The target was a small ubiquitin-related modifier (SUMO) from Chlorella.

Target sequence: MAENDNRNVEDGAPITIKDGNEISFRVKPKTPFQKIFNAYYQKTQQDQNLLKFLFDGQRVRPEETPADLQMEEGDSIDAMINQMGGC

Starting binder, an 82-residue minibinder and the first parent sequence: SNSVITFTRKDGTIVVVDILDVLDGTEDDINDLIEDPSKADPKAVEAIQSFLSKAKLTGKQLKSAKVLRAKLAKAKAELEAR

A model of the two together, with the target as the first chain:
């Protein structure tokens, strides 16, 4: 019937991550950030074209995952407004 | 693929869930959505129902999907009754 469950049964327990607006996301470590950022845009009503997300000072890409960044429970991502012009 | 959904807990936490992981038994956070109908997120319930109606599932996923489908129908009925 079901066979070959010998791969990683768990890729990691869900973790909660936060942003600067105190919004918490509960995600599995392999969840692409694109899904997290989309939820953030809806919750905060902010324009995705005006935002960038940083972890430990580094730009987070939508295709990355918390596991790629080795994030742990309670880690934070900073949502920041992109600078436009005049920089 | 549309197997990933999001829903918001009452405390404001946004849960990002892969329905296939729910069916495989490796994700249990969706229970907040379906075990208390007064807390159910109608948009999330509808999204899960849509995915389950279209997906070709086999093996243990199919068995789990039947159980999940019944739970979702009950949760939706409770929401509509209120």

The structures and the effects of the swaps described here were all computed with a structure prediction model; none of them was measured in the laboratory.

## Variant 1: p.Ile14Pro

Ile14 sat in the binder's second strand. Its side chain packed against the target's Ile23, Phe25 and Lys43, while its backbone paired with the target's Ser24 and Arg26 through hydrogen bonds. The swap put proline at this position.

Predicted affinity decreased sharply, and the parent sequence was kept. The model no longer settled on a reliable placement of the binder, so no contacts could be read for Pro14. A likely reason is that proline has no backbone N-H to give to a hydrogen bond and fits poorly into a paired strand.

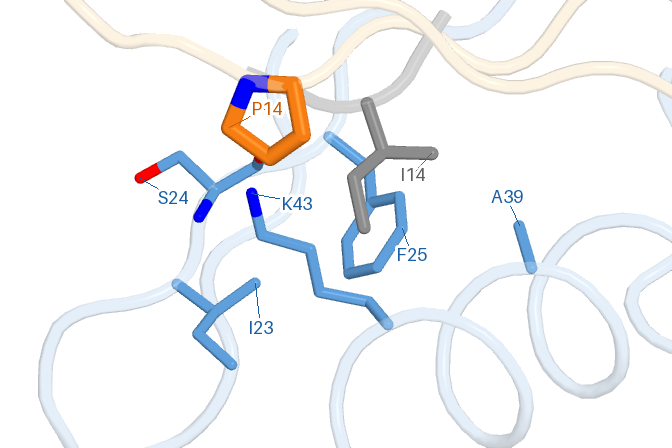
Close-up of p.Ile14Pro, with the old side chain in gray, the new one in orange and the target's Ile23, Ser24, Phe25, Ala39 and Lys43 in blue. The close-ups each come from a single predicted structure, whose polar contacts are dashed; only those that persist from model to model count as bonds in the text.

## Variant 2: p.Gly12Phe

Gly12 lay at the start of the same strand, two positions before Ile14. Having no side chain, it made only a slight contact with the target's Ser24. The swap introduced a large aromatic ring.

The modelled interface deteriorated badly, and the parent sequence stayed as it was. Again the prediction gave no dependable binding pose. The bulk of phenylalanine was probably too much for a spot where glycine had sat close to the target.

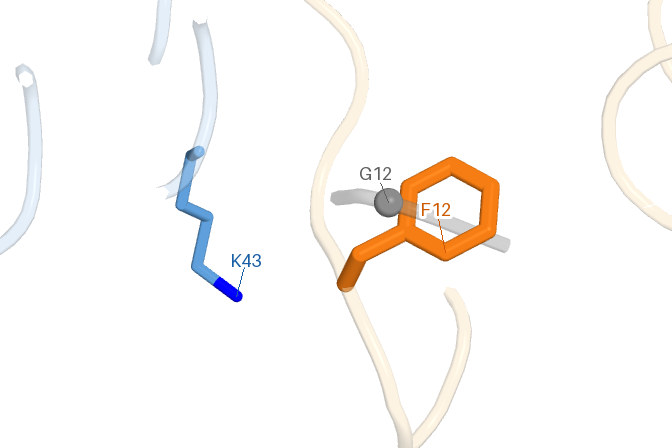
Close-up of p.Gly12Phe, with the target's Lys43 drawn.

## Variant 3: p.Pro37Leu

Pro37 was in the binder's second helix and had no lasting contact with the target. The swap replaced this rigid residue with leucine, which is also hydrophobic but more flexible.

Predicted binding was much stronger, and p.Pro37Leu was carried forward into a new parent sequence. Leu37 did not touch the target either. Instead, the whole pose shifted: the binder's Val16 now packed on the target's Lys35, and the binder's Asp29 and Asp32 both formed salt bridges with the target's Lys28. A backbone hydrogen bond from the binder's Thr26 to that same lysine was lost. The gain was therefore indirect, perhaps because leucine suits a helix better than proline does.

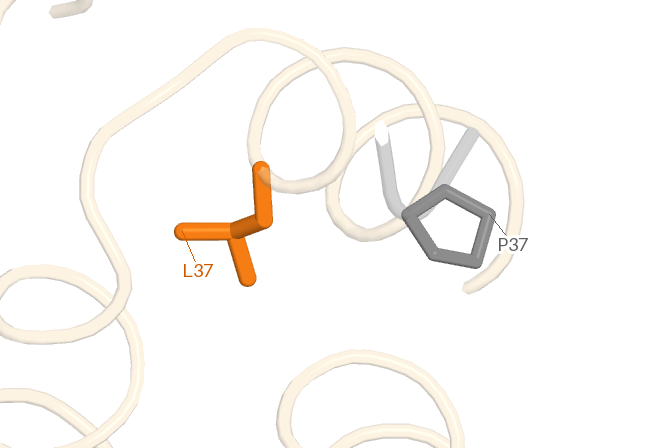
Close-up of p.Pro37Leu, with the old binder laid onto the new pose and no target residue near enough to be drawn.

## Variant 4: p.Leu62Lys

Leu62 belonged to the fourth helix, away from the target, and had no steady contact with it. The swap exchanged a greasy side chain for a positively charged one.

Predicted binding was essentially unchanged, so the swap was not carried forward. Lys62 made no steady contact with the target, which fits the flat result: at this distance, the change of polarity seemed to matter little.

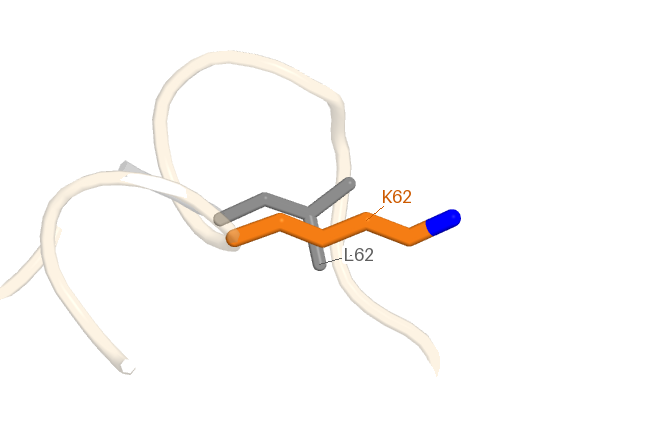
Close-up of p.Leu62Lys, where no target residue is near enough to be drawn.

## Variant 5: p.Val16Ala with p.Asp18Leu

Both swaps fell in the second strand. Val16 packed on the target's Phe25, Val27 and Lys35, and its backbone hydrogen-bonded with that of the target's Arg26. Asp18 formed a salt bridge with the target's Lys35. The first swap trimmed a hydrophobic side chain, and the second replaced a negative charge with a hydrophobic group.

This variant ranked far worse in the predictions, and the parent sequence was retained. No trustworthy pose remained from which to read new contacts. Less hydrophobic bulk at 16 and a missing charge opposite Lys35 could each have contributed, but the two swaps were made together and their shares cannot be separated.

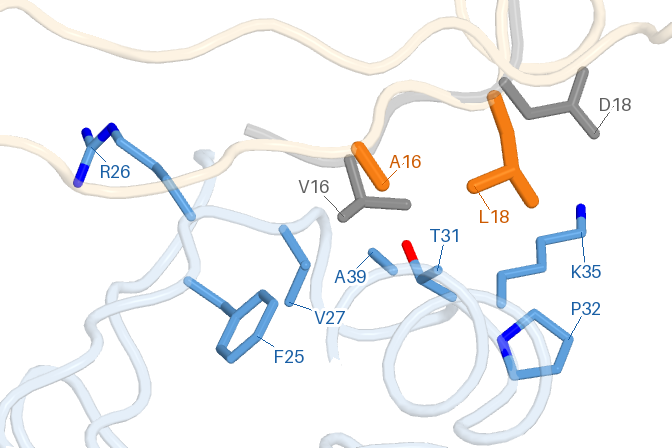
Close-up of p.Val16Ala with p.Asp18Leu, the variant laid onto the earlier design's pose, with the target's Phe25, Arg26, Val27, Thr31, Pro32, Lys35 and Ala39 drawn.

## Variant 6: p.Arg9Gln

Arg9, in the first strand, sat close to the target's Arg26, so two positive charges faced each other. The swap substituted glutamine, which is polar but uncharged.

Predicted affinity neither rose nor fell noticeably, and the parent sequence remained in place. Gln9 made only a light contact with Arg26. Removing the like charge should have eased some repulsion, but any such benefit was too small to show.

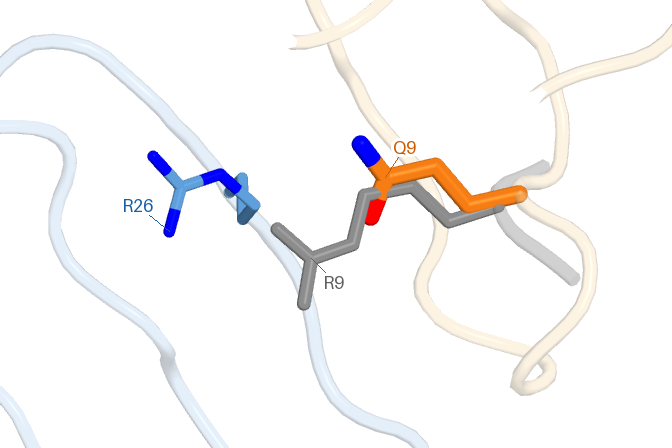
Close-up of p.Arg9Gln, with the target's Arg26 drawn.

## Variant 7: p.Arg9Gln with p.Asp28Asn

The glutamine swap at position 9 was made again, still replacing an arginine that crowded the target's Arg26. It was joined by a swap in the second helix, where Asp28 had no steady contact with the target. Asparagine there is close to aspartate in size but carries no charge.

Predicted binding improved, and both swaps were carried forward together as the new parent sequence. Gln9 still only grazed Arg26, and Asn28 made no steady contact. Since p.Arg9Gln alone had left the prediction unchanged, the gain seems to depend on Asn28, either by itself or in combination. Asn28 was not tried alone, and the contacts do not show how it helped.

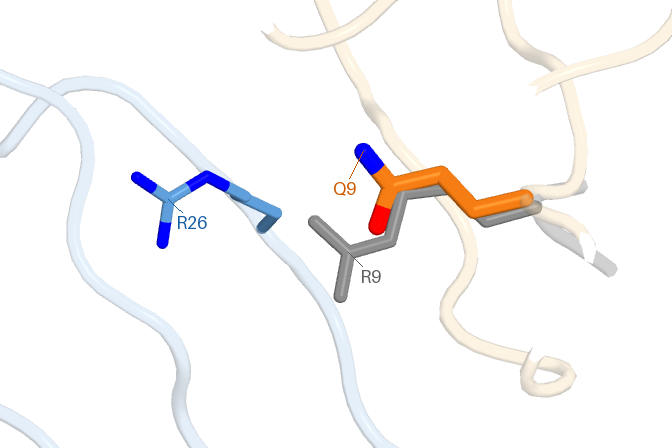
Close-up of p.Arg9Gln from the variant that also carried p.Asp28Asn, with the target's Arg26 drawn.

## Variant 8: p.Val16Gln with p.Asp32Tyr

Val16 still packed on the target's Phe25, Val27 and Lys35 and shared backbone hydrogen bonding with Arg26. Asp32, in the second helix, packed on the target's Pro14 and formed a salt bridge with its Lys28. One swap made position 16 polar; the other replaced a negative charge with an aromatic ring.

The predicted interface was much weaker, and neither swap was kept. Gln16 held on to the backbone pairing and to Val27 and Lys35, and its side chain gained a hydrogen bond to the backbone of Lys35, but it lost Phe25. Tyr32 packed on the target's Ala13 and Pro14 without the salt bridge to Lys28. Elsewhere, the binder's Asp18 lost its salt bridge with Lys35, and Thr13 lost its packing on Arg26, while Val15 gained some there. The lost charge pairs probably cost more than the new contacts returned, though the pair of swaps cannot be untangled.

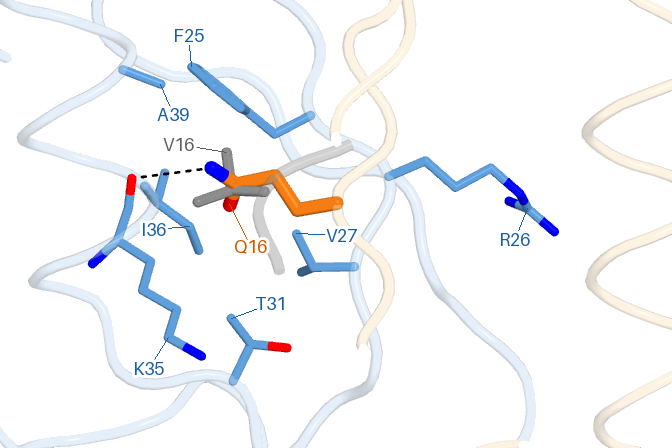
Close-up of p.Val16Gln, with the target's Phe25, Arg26, Val27, Thr31, Lys35, Ile36 and Ala39 drawn.

## Variant 9: p.Thr13Ala

Thr13, in the second strand, packed on the target's Ser24, Phe25 and Arg26. The swap cut its side chain back to a single methyl group.

Predicted affinity dropped steeply, leaving the parent sequence in place. Ala13 kept only a faint contact with Ser24, and the binder's Asp32 no longer packed on the target's Pro14. Alanine was probably too small to fill the space that threonine had covered.

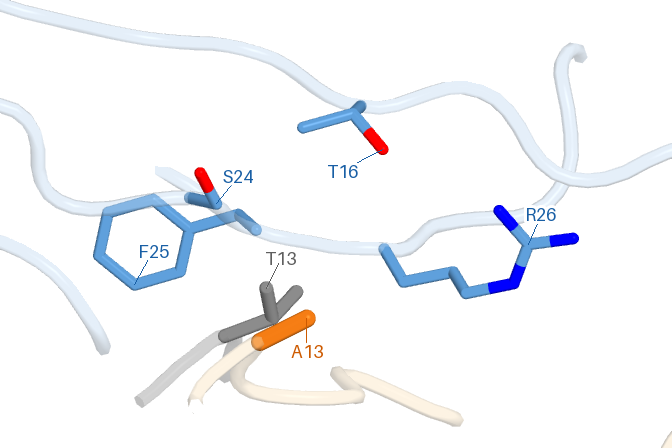
Close-up of p.Thr13Ala, with the target's Thr16, Ser24, Phe25 and Arg26 drawn.

## Variant 10: p.Lys63Ala

Lys63 sat in the fourth helix and made no steady contact with the target. The swap removed its positive charge and most of its length.

The variant ranked level with the parent sequence, which was not replaced. Ala63 had no steady contact either, as expected for a residue that takes no direct part in the interface.

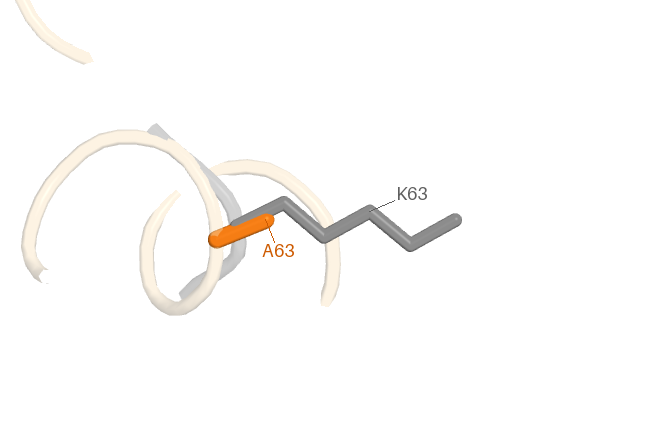
Close-up of p.Lys63Ala, where no target residue is near enough to be drawn.

## Variant 11: p.Glu35Asp

Glu35, in the second helix, had no steady contact with the target. Aspartate keeps the negative charge on a side chain one carbon shorter.

The modelled interface deteriorated, and the swap was dropped. Asp35 also lacked any steady contact, so the contacts do not explain the loss.

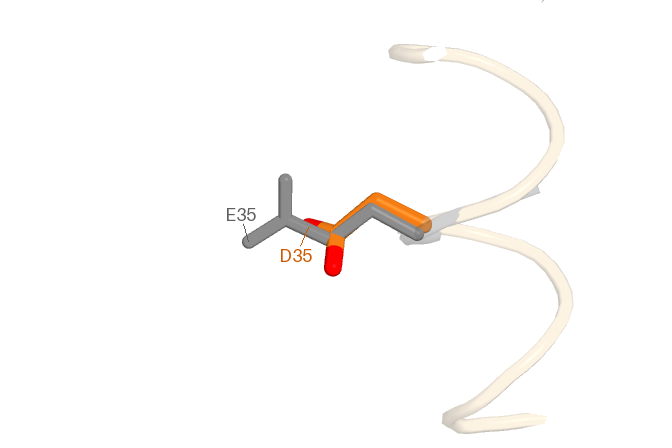
Close-up of p.Glu35Asp, where no target residue is near enough to be drawn.

## Variant 12: p.Leu62Lys

This swap in the fourth helix was made once more, now in the parent sequence carrying Gln9, Asn28 and Leu37. Leu62 still had no steady contact with the target.

Predicted binding held about level, as it had in the earlier parent, and the swap was again left out. Lys62 stayed clear of the target, consistent with a position where side-chain charge has little influence on the interface.

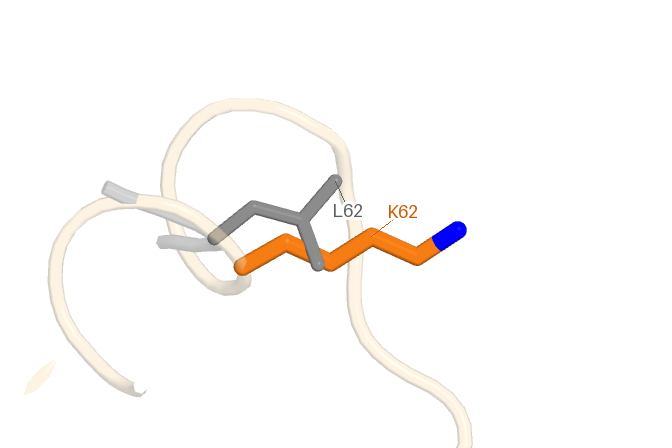
Close-up of p.Leu62Lys in the later parent sequence, where no target residue is near enough to be drawn.

## Variant 13: p.Asp32Glu

Asp32 packed on the target's Pro14 and formed a salt bridge with its Lys28. Glutamate offers the same charge on a side chain one carbon longer.

Predicted binding was weaker, and the parent sequence was kept. Glu32 still packed on Pro14, but the salt bridge with Lys28 was gone. The extra length probably left the charge less well placed, so the right charge alone was not enough.

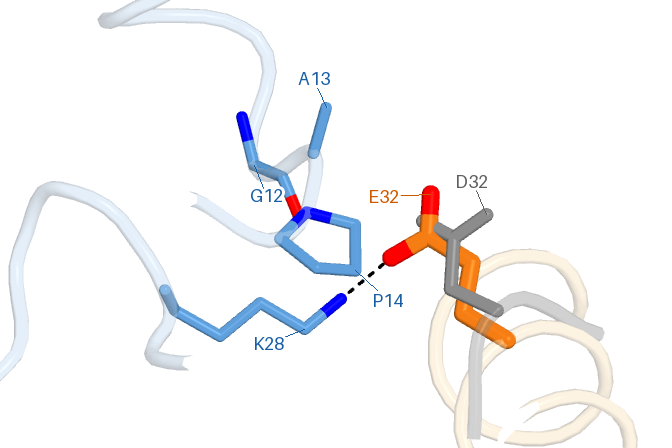
Close-up of p.Asp32Glu, with the target's Gly12, Ala13, Pro14 and Lys28 drawn.

## Variant 14: p.Val16Trp

Val16 packed on the target's Phe25, Val27 and Lys35, with backbone hydrogen bonding to Arg26. The swap kept a largely hydrophobic side chain but made it far larger.

The variant fell well behind in the predictions and was not carried forward. The model could not place the binder with confidence. Tryptophan was probably too bulky for the space that valine occupied.

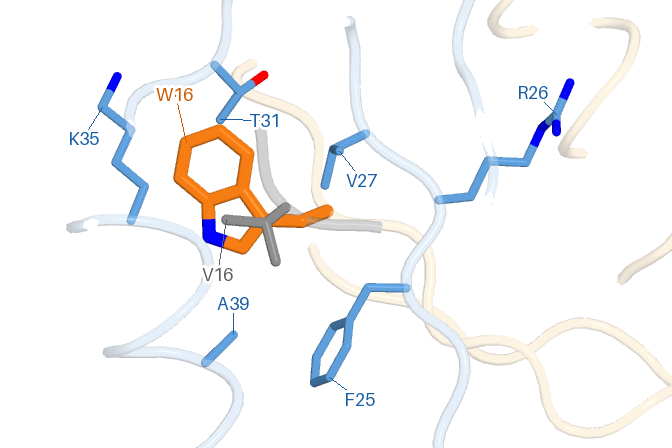
Close-up of p.Val16Trp, with the target's Phe25, Arg26, Val27, Thr31, Lys35 and Ala39 drawn.

## Variant 15: p.Ile14Tyr with p.Asp21Ala

Ile14 packed on the target's Ile23, Phe25 and Lys43 and paired through its backbone with Ser24 and Arg26. Asp21, in the first helix, lightly touched the target's Lys35. The swaps placed an aromatic ring at 14 and removed a negative charge at 21.

Predicted affinity decreased, and the parent sequence stood. Tyr14 kept every contact listed for isoleucine, whereas Ala21 lost the slight touch on Lys35. Losing a negative charge near a lysine may have hurt, but the contacts do not settle which swap was responsible.

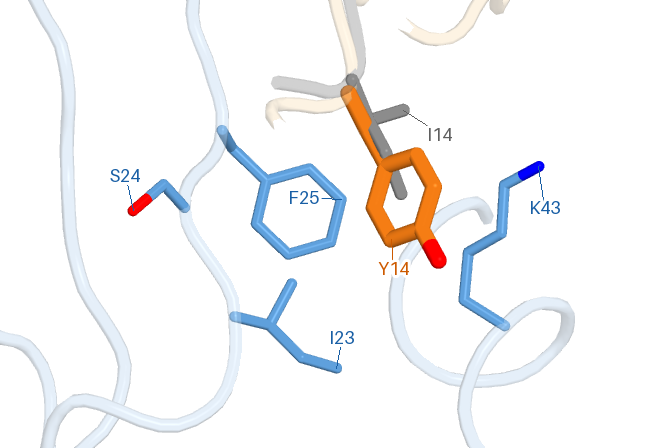
Close-up of p.Ile14Tyr, with the target's Ile23, Ser24, Phe25 and Lys43 drawn.

## Variant 16: p.Val16Ile

Val16 was swapped for its closest larger relative, which adds one carbon. The valine had packed on the target's Phe25, Val27 and Lys35 beside its backbone pairing with Arg26.

The variant ranked worse in the predictions, though not as far behind as the tryptophan swap, and was set aside. Ile16 kept Phe25, Val27 and the backbone pairing, but packed on the target's Ile36 and Ala39 instead of Lys35. The binder's Thr13 also lost its packing on Arg26. Even one extra carbon seemed to disturb the fit.

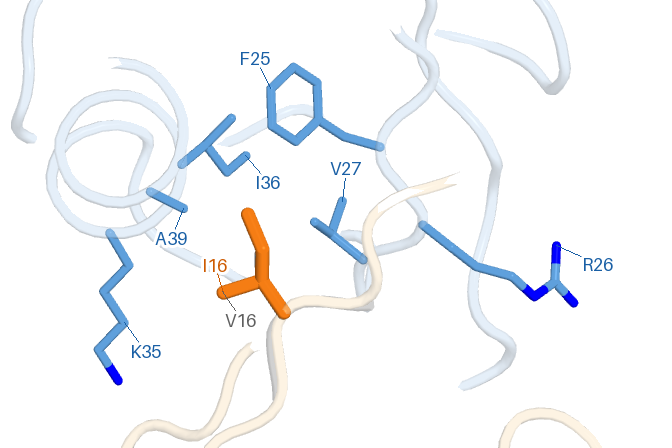
Close-up of p.Val16Ile, with the target's Phe25, Arg26, Val27, Lys35, Ile36 and Ala39 drawn.

## Variant 17: p.Thr13Tyr with p.Asp36Trp

Thr13 packed on the target's Ser24, Phe25 and Arg26. Asp36, in the second helix, packed on Arg26 and formed a salt bridge with it. Both swaps brought in large aromatic side chains, the second at the cost of a negative charge.

Predicted binding was about the same, so the parent sequence was not replaced. Tyr13 packed on the target's Pro14, Ser24 and Arg26, and Trp36 on Arg26, Val27 and Lys28. The binder's Asp11 gained a salt bridge with Arg26, Gln9 a hydrogen bond to it, and Asp18 packed on Lys35, while Asp32 lost its packing on Pro14. The new contacts may have offset the lost salt bridge, but the separate effects of the two swaps remain unknown.

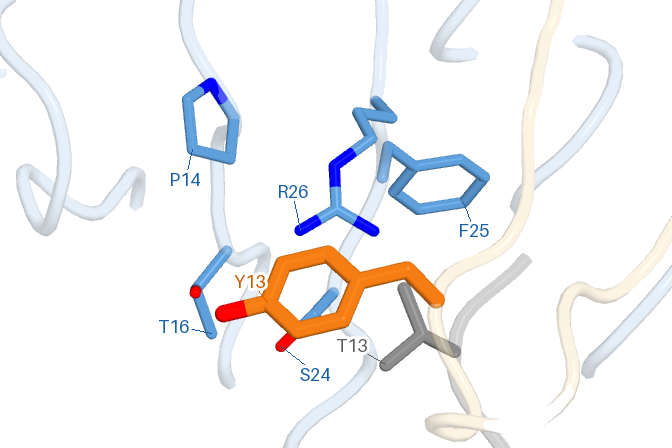
Close-up of p.Thr13Tyr, with the target's Pro14, Thr16, Ser24, Phe25 and Arg26 drawn.

## Final design

The best design overall was the parent sequence from variant 7, carrying p.Arg9Gln, p.Asp28Asn and p.Pro37Leu. Its predicted binding was much stronger than that of the starting binder.

Final sequence: SNSVITFTQKDGTIVVVDILDVLDGTENDINDLIEDLSKADPKAVEAIQSFLSKAKLTGKQLKSAKVLRAKLAKAKAELEAR

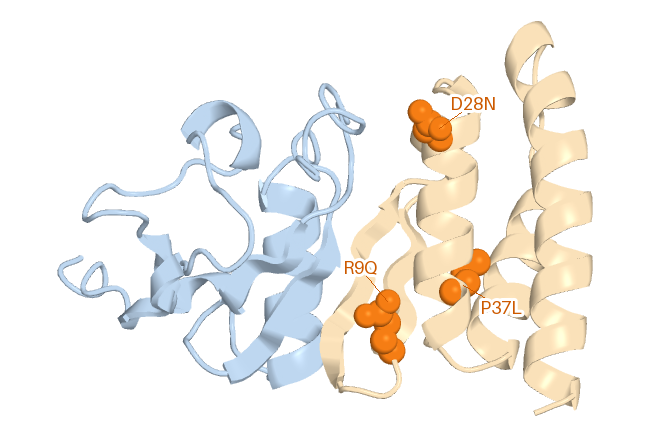
The whole final complex, with the target in pale blue, the binder in pale orange and the side chains that differ from the start shown as orange spheres.

## What this target wants from a binder

The predictions favor a binder strand paired with the target's Ser24–Arg26 edge, and a helix carrying negative charges toward its Arg26 and Lys28.

In the strand, position 16 wants a compact hydrophobic side chain, and valine was the best one tried. Isoleucine was worse and tryptophan much worse; alanine and glutamine also did badly, though each came with a second swap. Position 14 favors isoleucine and should not be proline; tyrosine kept the contacts but came with a loss whose source is unclear. Position 13 needs more than alanine. Threonine served well, and tyrosine was tolerated alongside Trp36. Glycine is the safer choice at 12, where phenylalanine was very costly. Asp18 pairs with the target's Lys35 and is worth keeping, although its loss was never tested alone.

In the second helix, Asp29 and Asp32 face Lys28, and Asp36 faces Arg26. Position 32 favors aspartate over the longer glutamate. Tryptophan at 36 was tolerated only in a paired test, so that salt bridge may be replaceable.

Residues without direct contact still deserve care. Leucine was much better than proline at 37, and glutamate better than aspartate at 35. Asn28 helped alongside Gln9, which was neutral by itself. Positions 62 and 63 appear free to vary, at least for the swaps tried. Above all, the predictions warn against breaking the strand pairing, overfilling position 16, or placing positive charge near the target's arginine and lysines without a clear gain.